# Designing a minibinder against a LacI-type HTH domain protein from Flavobacteriaceae

The target is the HTH lacI-type domain-containing protein from Flavobacteriaceae, possibly a single domain of it.

Target sequence: MTTLKKISHLTGFSISTISKALNDKHDINVDTKRIIQEFALKTDYRPNKNALALRSSKSSIIAIIVPRINNALYSEMLYDIQKCASKKGYRIMLFQSFEEVATIKHYLEDINDGSVDAAIVLTINKNIENEISLSKRRNLPTVFIQINHEQSNFNIKESCAELFENLLKQIN

Starting binder, 74 residues: EDYILYIIVYVPGDDDDGPPRLIPAVEITYNPSNPDDAKKFMKYIAAALEAAMKRYGSDDDDELEKALKKVLKQ

Predicted complex (target, then binder):
């Protein structure tokens, strides 16, 4: 069942009319075009075929960016991540950031060419999400693991665990 | 020694002036010498990776897009 079929059901317009409106054709009523385009924007419609075509070649590789491999903490975390990835059928590609945000950005931009399916970044930088600026056209799923040496004043892990499990139920 | 890990799914902004968003922000305690902490860490990494991949890469179903959109609105 295509996404255009669902829009056709919800809006009452034919699939041909919806396709013309989403491709901004001029041989369709201007008001009808606007209604369909606004509906697609409001519902965050994305063409499934275009997304699949952009990523049609899955690598089964996950990039892991660690500050350095010769550190006991990072080595143990890498061991756990590799074990988890292997159970899910993934191999890893390993990079060292040396605690430099510019190096993290460089690797994340470099591997955004389809060579990996996702990236995991280990960092002690508490502001990584504000300091890293990536291309707006990124399609590389990325997870940051932010590491702190002492117990956080942000001590609500039971509440966070419940929220996380609820998010997983909504996604699955 | 105990560490505090924040596990974050990175979501780029939808426009040129939007900052990236954090989804989800999970805090766990991690002692690398504790096997129970290793199991917990692997559980949360697997969940975070799966969520990230669904957000960016599982577009065969509009319902999946709606679920990711709900997560992003928090």
């Amino acid at each position: 069942m295509t996404t255009l079929k669902k829009i056709s059901h919800l809006t009452g317009f034919s699939i041909s009319t919806i396709s013309k409106a989403l491709n901004d054709k001029h041989d369709i009523n201007v008001d009808t075009k606007r209604i369909i385009q606004e509906f697609a924007l409001k519902t965050d419609y994305r063409p499934n075929k275009n997304a699949l075509a952009l990523r049609s070649s899955k690598s089964s590789i996950i990039a892991i960016i660690v500050p350095r491999i010769n550190n006991a903490l990072y080595s143990e975390m890498l061991y756990d991540i590799q074990k988890c990835a292997s159970k899910k059928g993934y191999r890893i590609m390993l990079f060292q950031s040396f605690e430099e945000v510019a190096t993290i950005k460089h690797y994340l931009e470099d591997i955004n060419d389809g060579s990996v399916d996702a990236a995991i970044v280990l960092t002690i930088n508490k502001n990584i999400e504000n300091e890293i600026s990536l291309s707006k056209r990124r399609n590389l799923p990325t997870v940051f693991i932010q590491i702190n040496h002492e117990q956080s004043n942000f001590n609500i892990k039971e509440s966070c665990a419940e929220l996380f499990e609820n998010l997983l139920k909504q996604i699955n | 020694e105990d560490y505090i890990l924040y596990i974050i799914v990175y979501v780029p902004g939808d426009d040129d002036d939007g900052p990236p968003r954090l989804i989800p922000a999970v805090e766990i305690t991690y002692n690398p010498s504790n096997p129970d902490d290793a199991k917990k860490f692997m559980k949360y990494i697997a969940a975070a990776l799966e969520a990230a991949m669904k957000r960016y890469g599982s577009d065969d179903d509009d319902e999946l897009e709606k679920a990711l959109k709900k997560v992003l609105k928090q």

Every structure and every outcome described here was computed by a structure prediction model; none was measured in a laboratory.

## The hydrophobic centre: strand 1 and helix 1

The first variant combined F41->D with E63->R, and it is predicted to be strongly damaging. In the template, the binder's F41 sits on helix 1 and rests against the target's M77, D80, I81 and I145, a mostly greasy patch. E63, on the binder's helix 2, had no steady contact with the target. The variant was not placed reliably against the target, so its new contacts cannot be read. A likely reason for the loss is that aspartate puts a charge where an aromatic ring had been buried against hydrophobic side chains, though E63->R was changed at the same time. The template stayed as it was.

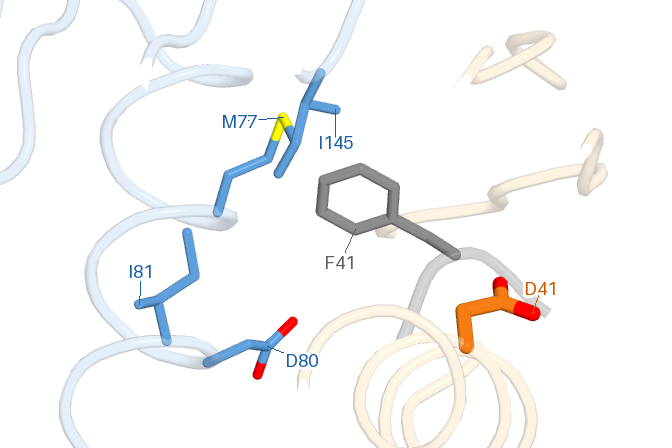
F41->D on the binder, with target residues M77, D80, I81 and I145; the old side chain is gray, the new one orange and the target's residues blue. Only one of the repeated predictions is pictured each time, with dashes for its possible hydrogen bonds; the discussion ignores those that don't recur across predictions.

Next came L5->E alone, which ranks far lower than the template. L5 lies on the binder's strand 1, where it fills a space lined by the target's M77, I145 and I147. In its place, E5 made only slight contact with the target's N148. The binder also shifted: its Y3 lost contact with L73 and I147, and its I4 lost a backbone-to-backbone hydrogen bond with N148. Because this was a single mutation, the predicted loss belongs to it, probably because a charged side chain is poorly suited to a hydrophobic pocket. The template was kept.

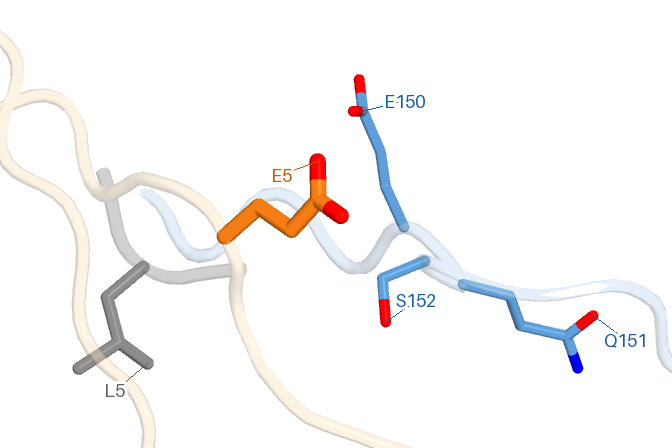
L5->E, with the old binder laid onto the new pose and target residues E150, Q151 and S152 drawn.

The same position changed again in L5->H + E27->D + D60->W + K69->N, and this variant too is far inferior by the score. L5 had the hydrophobic contacts just described, while E27, on the binder's strand 2, lightly met the target's S152, K157 and C160. D60 and K69, on helix 2, had no steady contact. Again the model gave no dependable placement, so no new contacts can be assigned. Histidine is more polar than leucine and may fit the pocket badly, but the other mutations prevent a firm assignment. The template did not change.

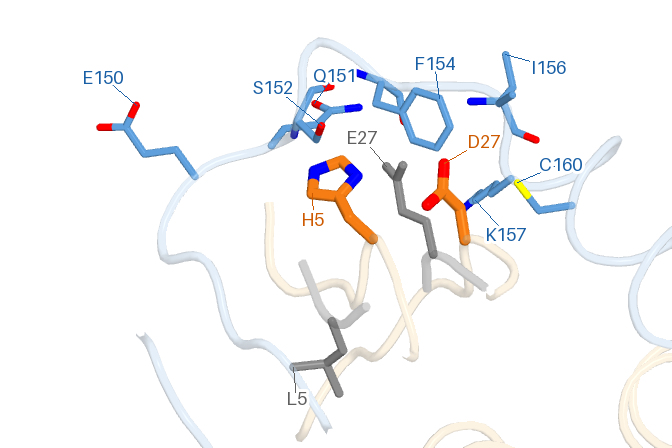
L5->H and E27->D, with the variant laid onto the earlier design's pose and target residues E150, Q151, S152, F154, I156, K157 and C160 drawn.

F41 returned in F41->L + E65->L, which is predicted to be tolerated, with essentially no change in rank. L41 kept light contact with the target's M77 and I145 but lost its contact with D80 and I81. Nearby, the binder's M42 and I45 both gained contact with I81, while L5 lost contact with M77. E65 faced no target residue before or after the change. Leucine is smaller than phenylalanine but still hydrophobic, which may be why the pair was tolerated. With no gain to carry forward, the template stayed.

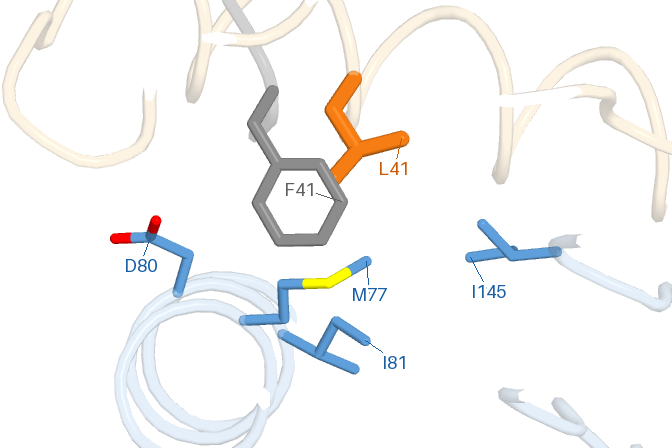
F41->L on the binder, with target residues M77, D80, I81 and I145.

## The polar neighbour on strand 1

Y6->I was tried alone and left the predicted ranking about level. Y6 sits beside L5 on the binder's strand 1, pairing with the target's Q146 through a backbone-to-backbone hydrogen bond and touching Q146 and N148 with its side chain. I6 kept the backbone bond and the contact with Q146 but gave up N148. The preserved strand pairing may explain why the swap cost so little. The template still carried Y6.

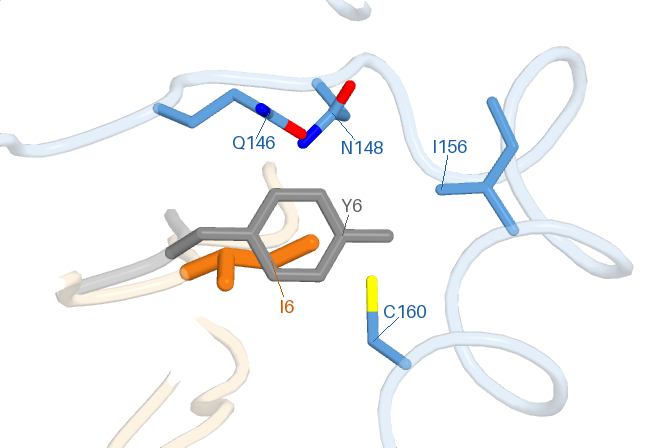
Y6->I, with the old binder laid onto the new pose and target residues Q146, N148, I156 and C160 drawn.

Y6->R, also alone, is predicted to be advantageous, a plain gain. R6 kept the backbone pairing with Q146, added a further hydrogen bond to that residue, and formed a salt bridge with the target's E129. Tyrosine and isoleucine could not offer that positive charge, so the pairing of opposite charges is a reasonable explanation for the improvement. R6 became part of the template.

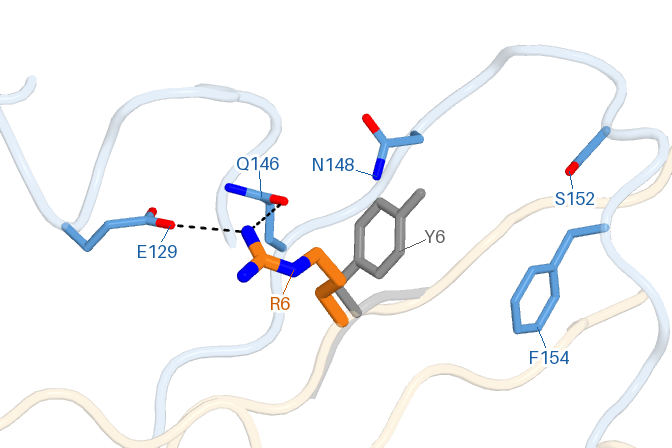
Y6->R on the binder, with target residues E129, Q146, N148, S152 and F154.

## Around K88 and the edges of the binder

V26->I + A46->V is predicted to be damaging, though less severely than the worst variants above. V26, on strand 2, had slight contact with the target's C160, which I26 lost. A46, on helix 1, lay lightly against C84 and K88; V46 made fuller contact with K88. Elsewhere, the binder's I4 lost contact with S152 and its F41 lost contact with D80. Valine adds bulk beside a lysine without answering its charge, but the contacts do not settle which mutation was responsible. Neither was carried forward.

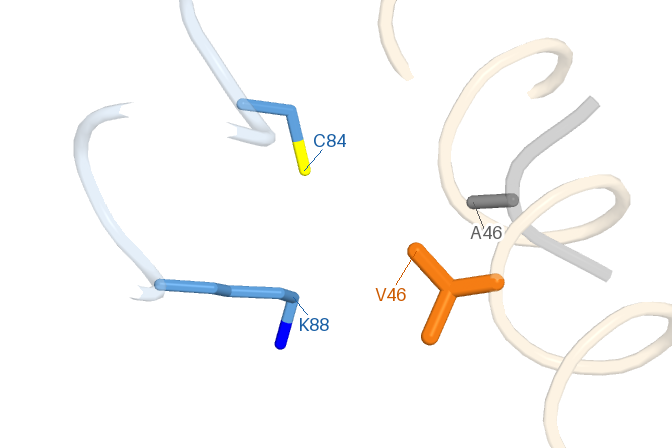
A46->V on the binder, with target residues C84 and K88.

The variant D15->W + L22->Y + A48->R + L64->F ranks lower than the template, a plain predicted loss. In the binder's loop, D15 had lightly met the target's K136 and R137; W15 instead lay against S19, N23 and P47. Y22 kept L22's contacts with E129 and F144. On helix 1, A48 had touched V143, but R48 found no steady partner. L64, on helix 2, had none before or after its change to phenylalanine. Replacing a small nonpolar residue with a charged one beside V143 may have hurt, although the mutations cannot be separated. The template remained unchanged.

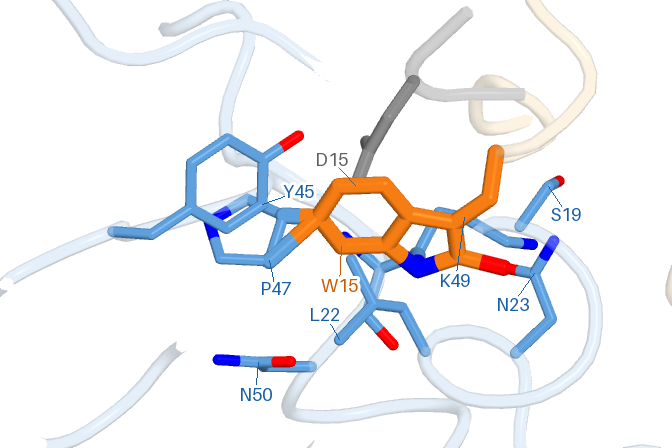
D15->W, with the old binder laid onto the new pose and target residues S19, L22, N23, Y45, P47, K49 and N50 drawn.

L5->F + E50->F is predicted to be strongly damaging. F5 reached the same target residues as L5: M77, I145 and I147. On helix 1, E50 had formed a salt bridge with K88, whereas F50 could only lie against that lysine. The lost charge pairing is a plausible contributor, but the larger ring at position 5 may matter too, and this variant cannot tell them apart. The template kept L5 and E50.

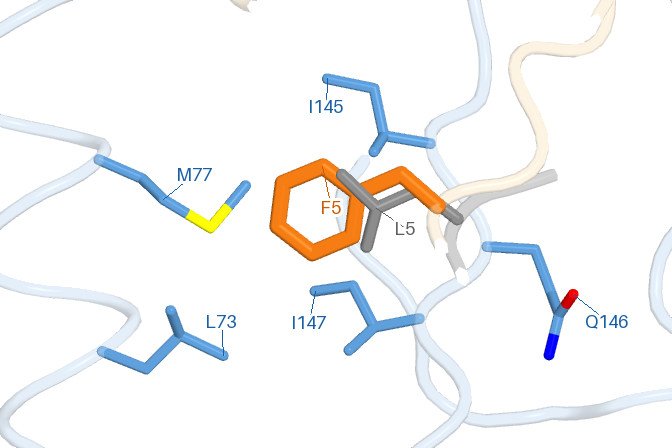
L5->F on the binder, with target residues L73, M77, I145, Q146 and I147.

I8->R + T29->R + A46->D + M53->L is superior by the score, another plain gain. On strand 1, I8 had touched F144; R8 gave up that side-chain contact but kept the backbone pairing with F144 and formed a salt bridge with E129. On strand 2, T29 had no steady partner, while R29 paired with E150. D46 formed a salt bridge with K88. L53, at the end of helix 1, kept contact with Y90 and gained D117, but lost A118 and P141. The new charge pairs offer a sensible joint explanation, with no single mutation earning the credit. All of them entered the template.

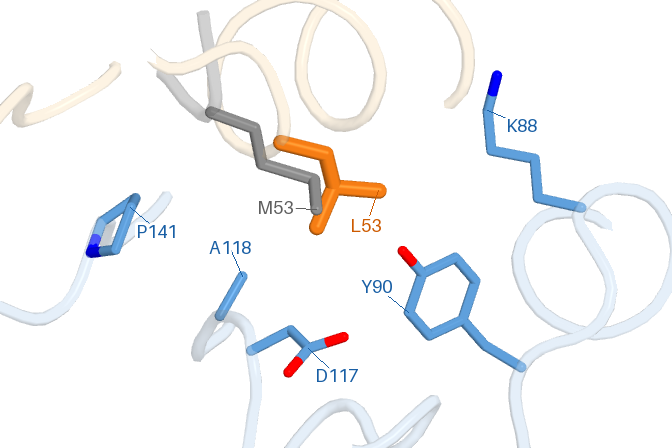
M53->L on the binder, with target residues K88, Y90, D117, A118 and P141.

## The binder's first residues and strand 2

E1->D + R29->T was tolerated, with the predicted rank about the same. D1 made fuller contact with the target's H149 than E1 had. T29 restored the starting residue and lost the salt bridge with E150. The contact gained at one site may have offset the one lost at the other, so the value of R29 remains uncertain. The template kept E1 and R29.

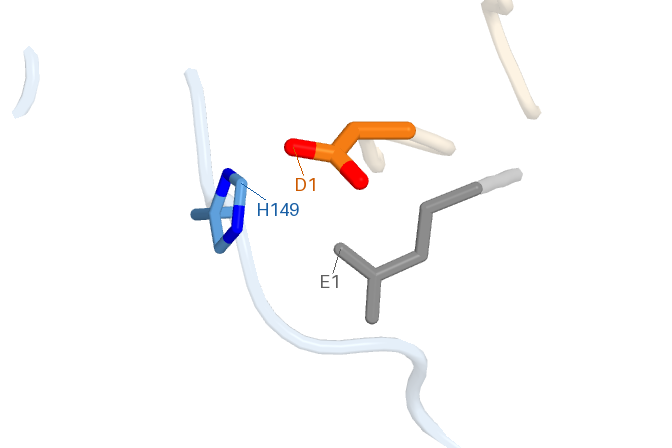
E1->D, with the old binder laid onto the new pose and target residue H149 drawn.

D16->P + E27->Q gave a predicted gain. P16, in the binder's loop, made light contact with the target's R137, where D16 had none. Q27 lightly met K157 and E158, where E27 in the current template had no steady contact. The binder's R6 lost its salt bridge with E129, while its Y10 gained contact with that residue. Removing a negative charge near E158 might help, but these slight contacts do not fully explain the result. Both mutations were carried forward.

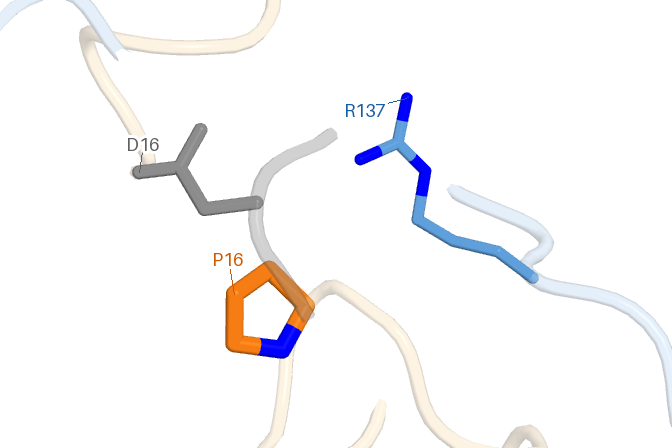
D16->P, with the old binder laid onto the new pose and target residue R137 drawn.

D2->T + M42->A produced no clear predicted change. D2, near the start of the binder, paired with E150 through its backbone while holding a like charge close to it. T2 kept the backbone bond and removed the charge clash. On helix 1, M42 had touched D80 and C84; A42 retained only slight contact with C84. Relief at one site may have balanced lost contact at the other. The template stayed.

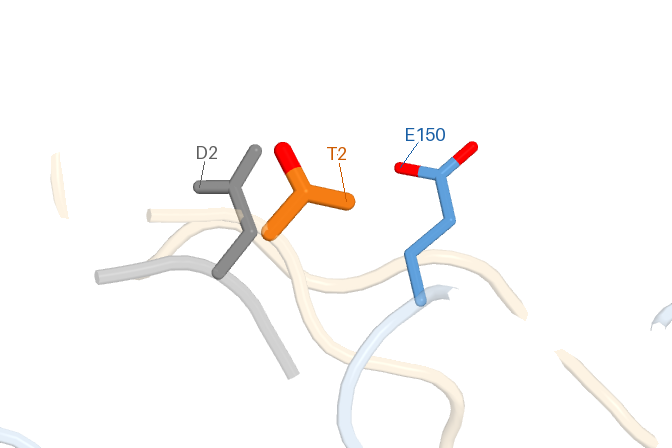
D2->T on the binder, with target residue E150.

D2->T came back with G18->A, and again the variant ranks about level with the template. T2 behaved as before at E150. In the loop, G18 had lightly met S135, K136 and R137, but A18 had no steady contact. The binder's I4 exchanged contact with I156 for contact with F154, and its K54 lost a side-chain hydrogen bond to the backbone of I171. Small gains and losses may have cancelled out. Neither mutation was kept.

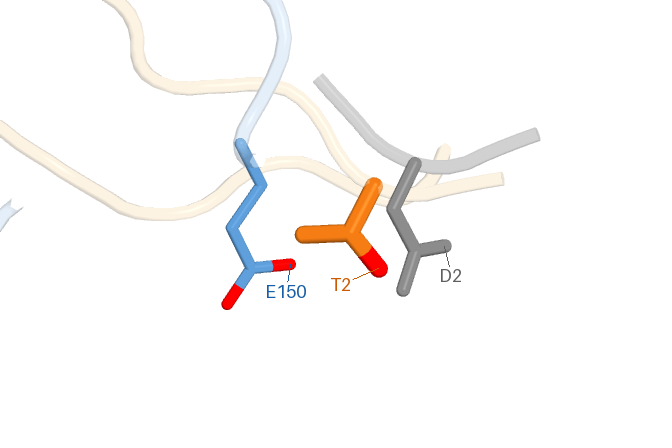
D2->T on the binder, with target residue E150.

## Strand 2 and the far end of helix 1

P24->G + E50->D is predicted to be advantageous, a plain gain over the template. On strand 2, P24 had touched L167; G24 made only light contact with L163 and F164. D50 preserved the salt bridge with K88. Elsewhere, R6 regained a hydrogen bond to Q146 and moved against E158, while the binder's K43 lost a salt bridge with E165. The improved contacts around R6 may contribute, but the local changes do not show which mutation mattered. Both joined the template.

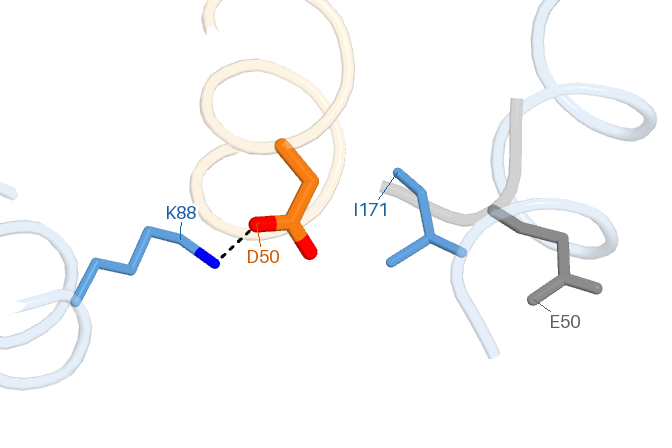
E50->D, with the old binder laid onto the new pose and target residues K88 and I171 drawn.

Y56->R, alone in the loop after helix 1, was tolerated without a meaningful predicted change. Y56 had only light contact with the target's A51 and L54, whereas R56 lay against D117 and P141. At the same time, R6 lost contact with E158, and Q27 lost a side-chain hydrogen bond to the backbone of N155. Placing a positive charge near D117 may have compensated for those losses. The template kept Y56.

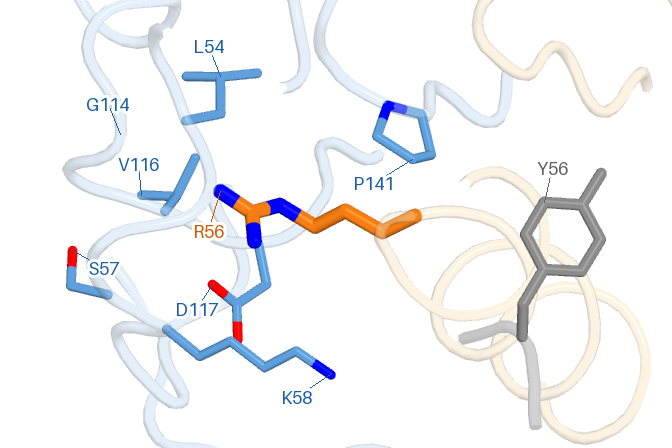
Y56->R, with the old binder laid onto the new pose and target residues L54, S57, K58, G114, V116, D117 and P141 drawn.

The best design overall is therefore the template that gained P24->G + E50->D. It ranks far higher than the starting binder, and its predicted interface is confident.

Final binder sequence: EDYILRIRVYVPGDDPDGPPRLIGAVQIRYNPSNPDDAKKFMKYIDAALDAALKRYGSDDDDELEKALKKVLKQ

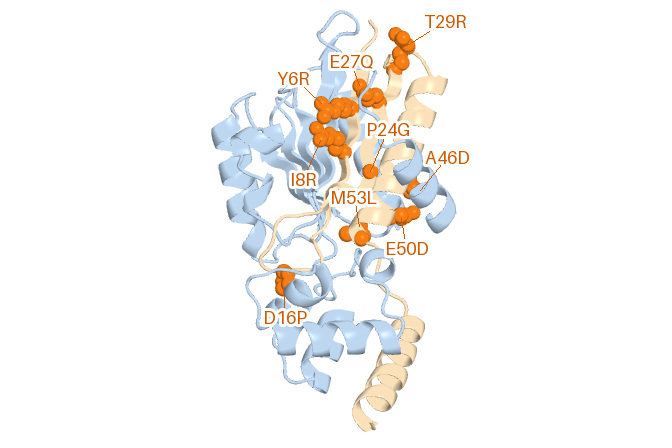
The whole final complex, with the target pale blue, the binder pale orange and the side chains that differ from the start shown as orange spheres.

## What this target wants from a binder

The predictions favor a hydrophobic centre framed by well-placed charges. Position 5 should stay leucine: it meets M77 and I147, and glutamate alone was strongly damaging there. Histidine and phenylalanine also appeared in poor variants, though never alone. Position 41 favors a hydrophobic side chain against M77, I81 and I145. Phenylalanine was retained, leucine was tolerated in a pair, and aspartate appeared in a strongly damaging one.

Beside that centre, position 6 favors arginine. It outranked tyrosine when tested alone, and in the final model it pairs with E158 and bonds to Q146. Arginine at position 8 answers E129 and E158, but its benefit was seen only alongside other mutations. Arginine at position 29 can pair with E150, yet returning to threonine, together with E1->D, cost nothing clear.

K88 calls for acidic partners. Aspartates at positions 46 and 50 both pair with it in the final model, while valine at 46 and phenylalanine at 50 appeared in losing combinations. Next to V143, the small alanine at position 48 looks safer than arginine, though that too rests on a combined variant.

The edges are more forgiving. Threonine at position 2 was tolerated in both pairs that carried it, and arginine at position 56 was tolerated alone. Glutamine at 27, proline at 16 and glycine at 24 belong to favored combinations, but their separate effects remain unknown. Above all, the predictions advise against placing a charge in the greasy pocket around M77, I145 and I147, and favor using charge where the target offers an opposite one.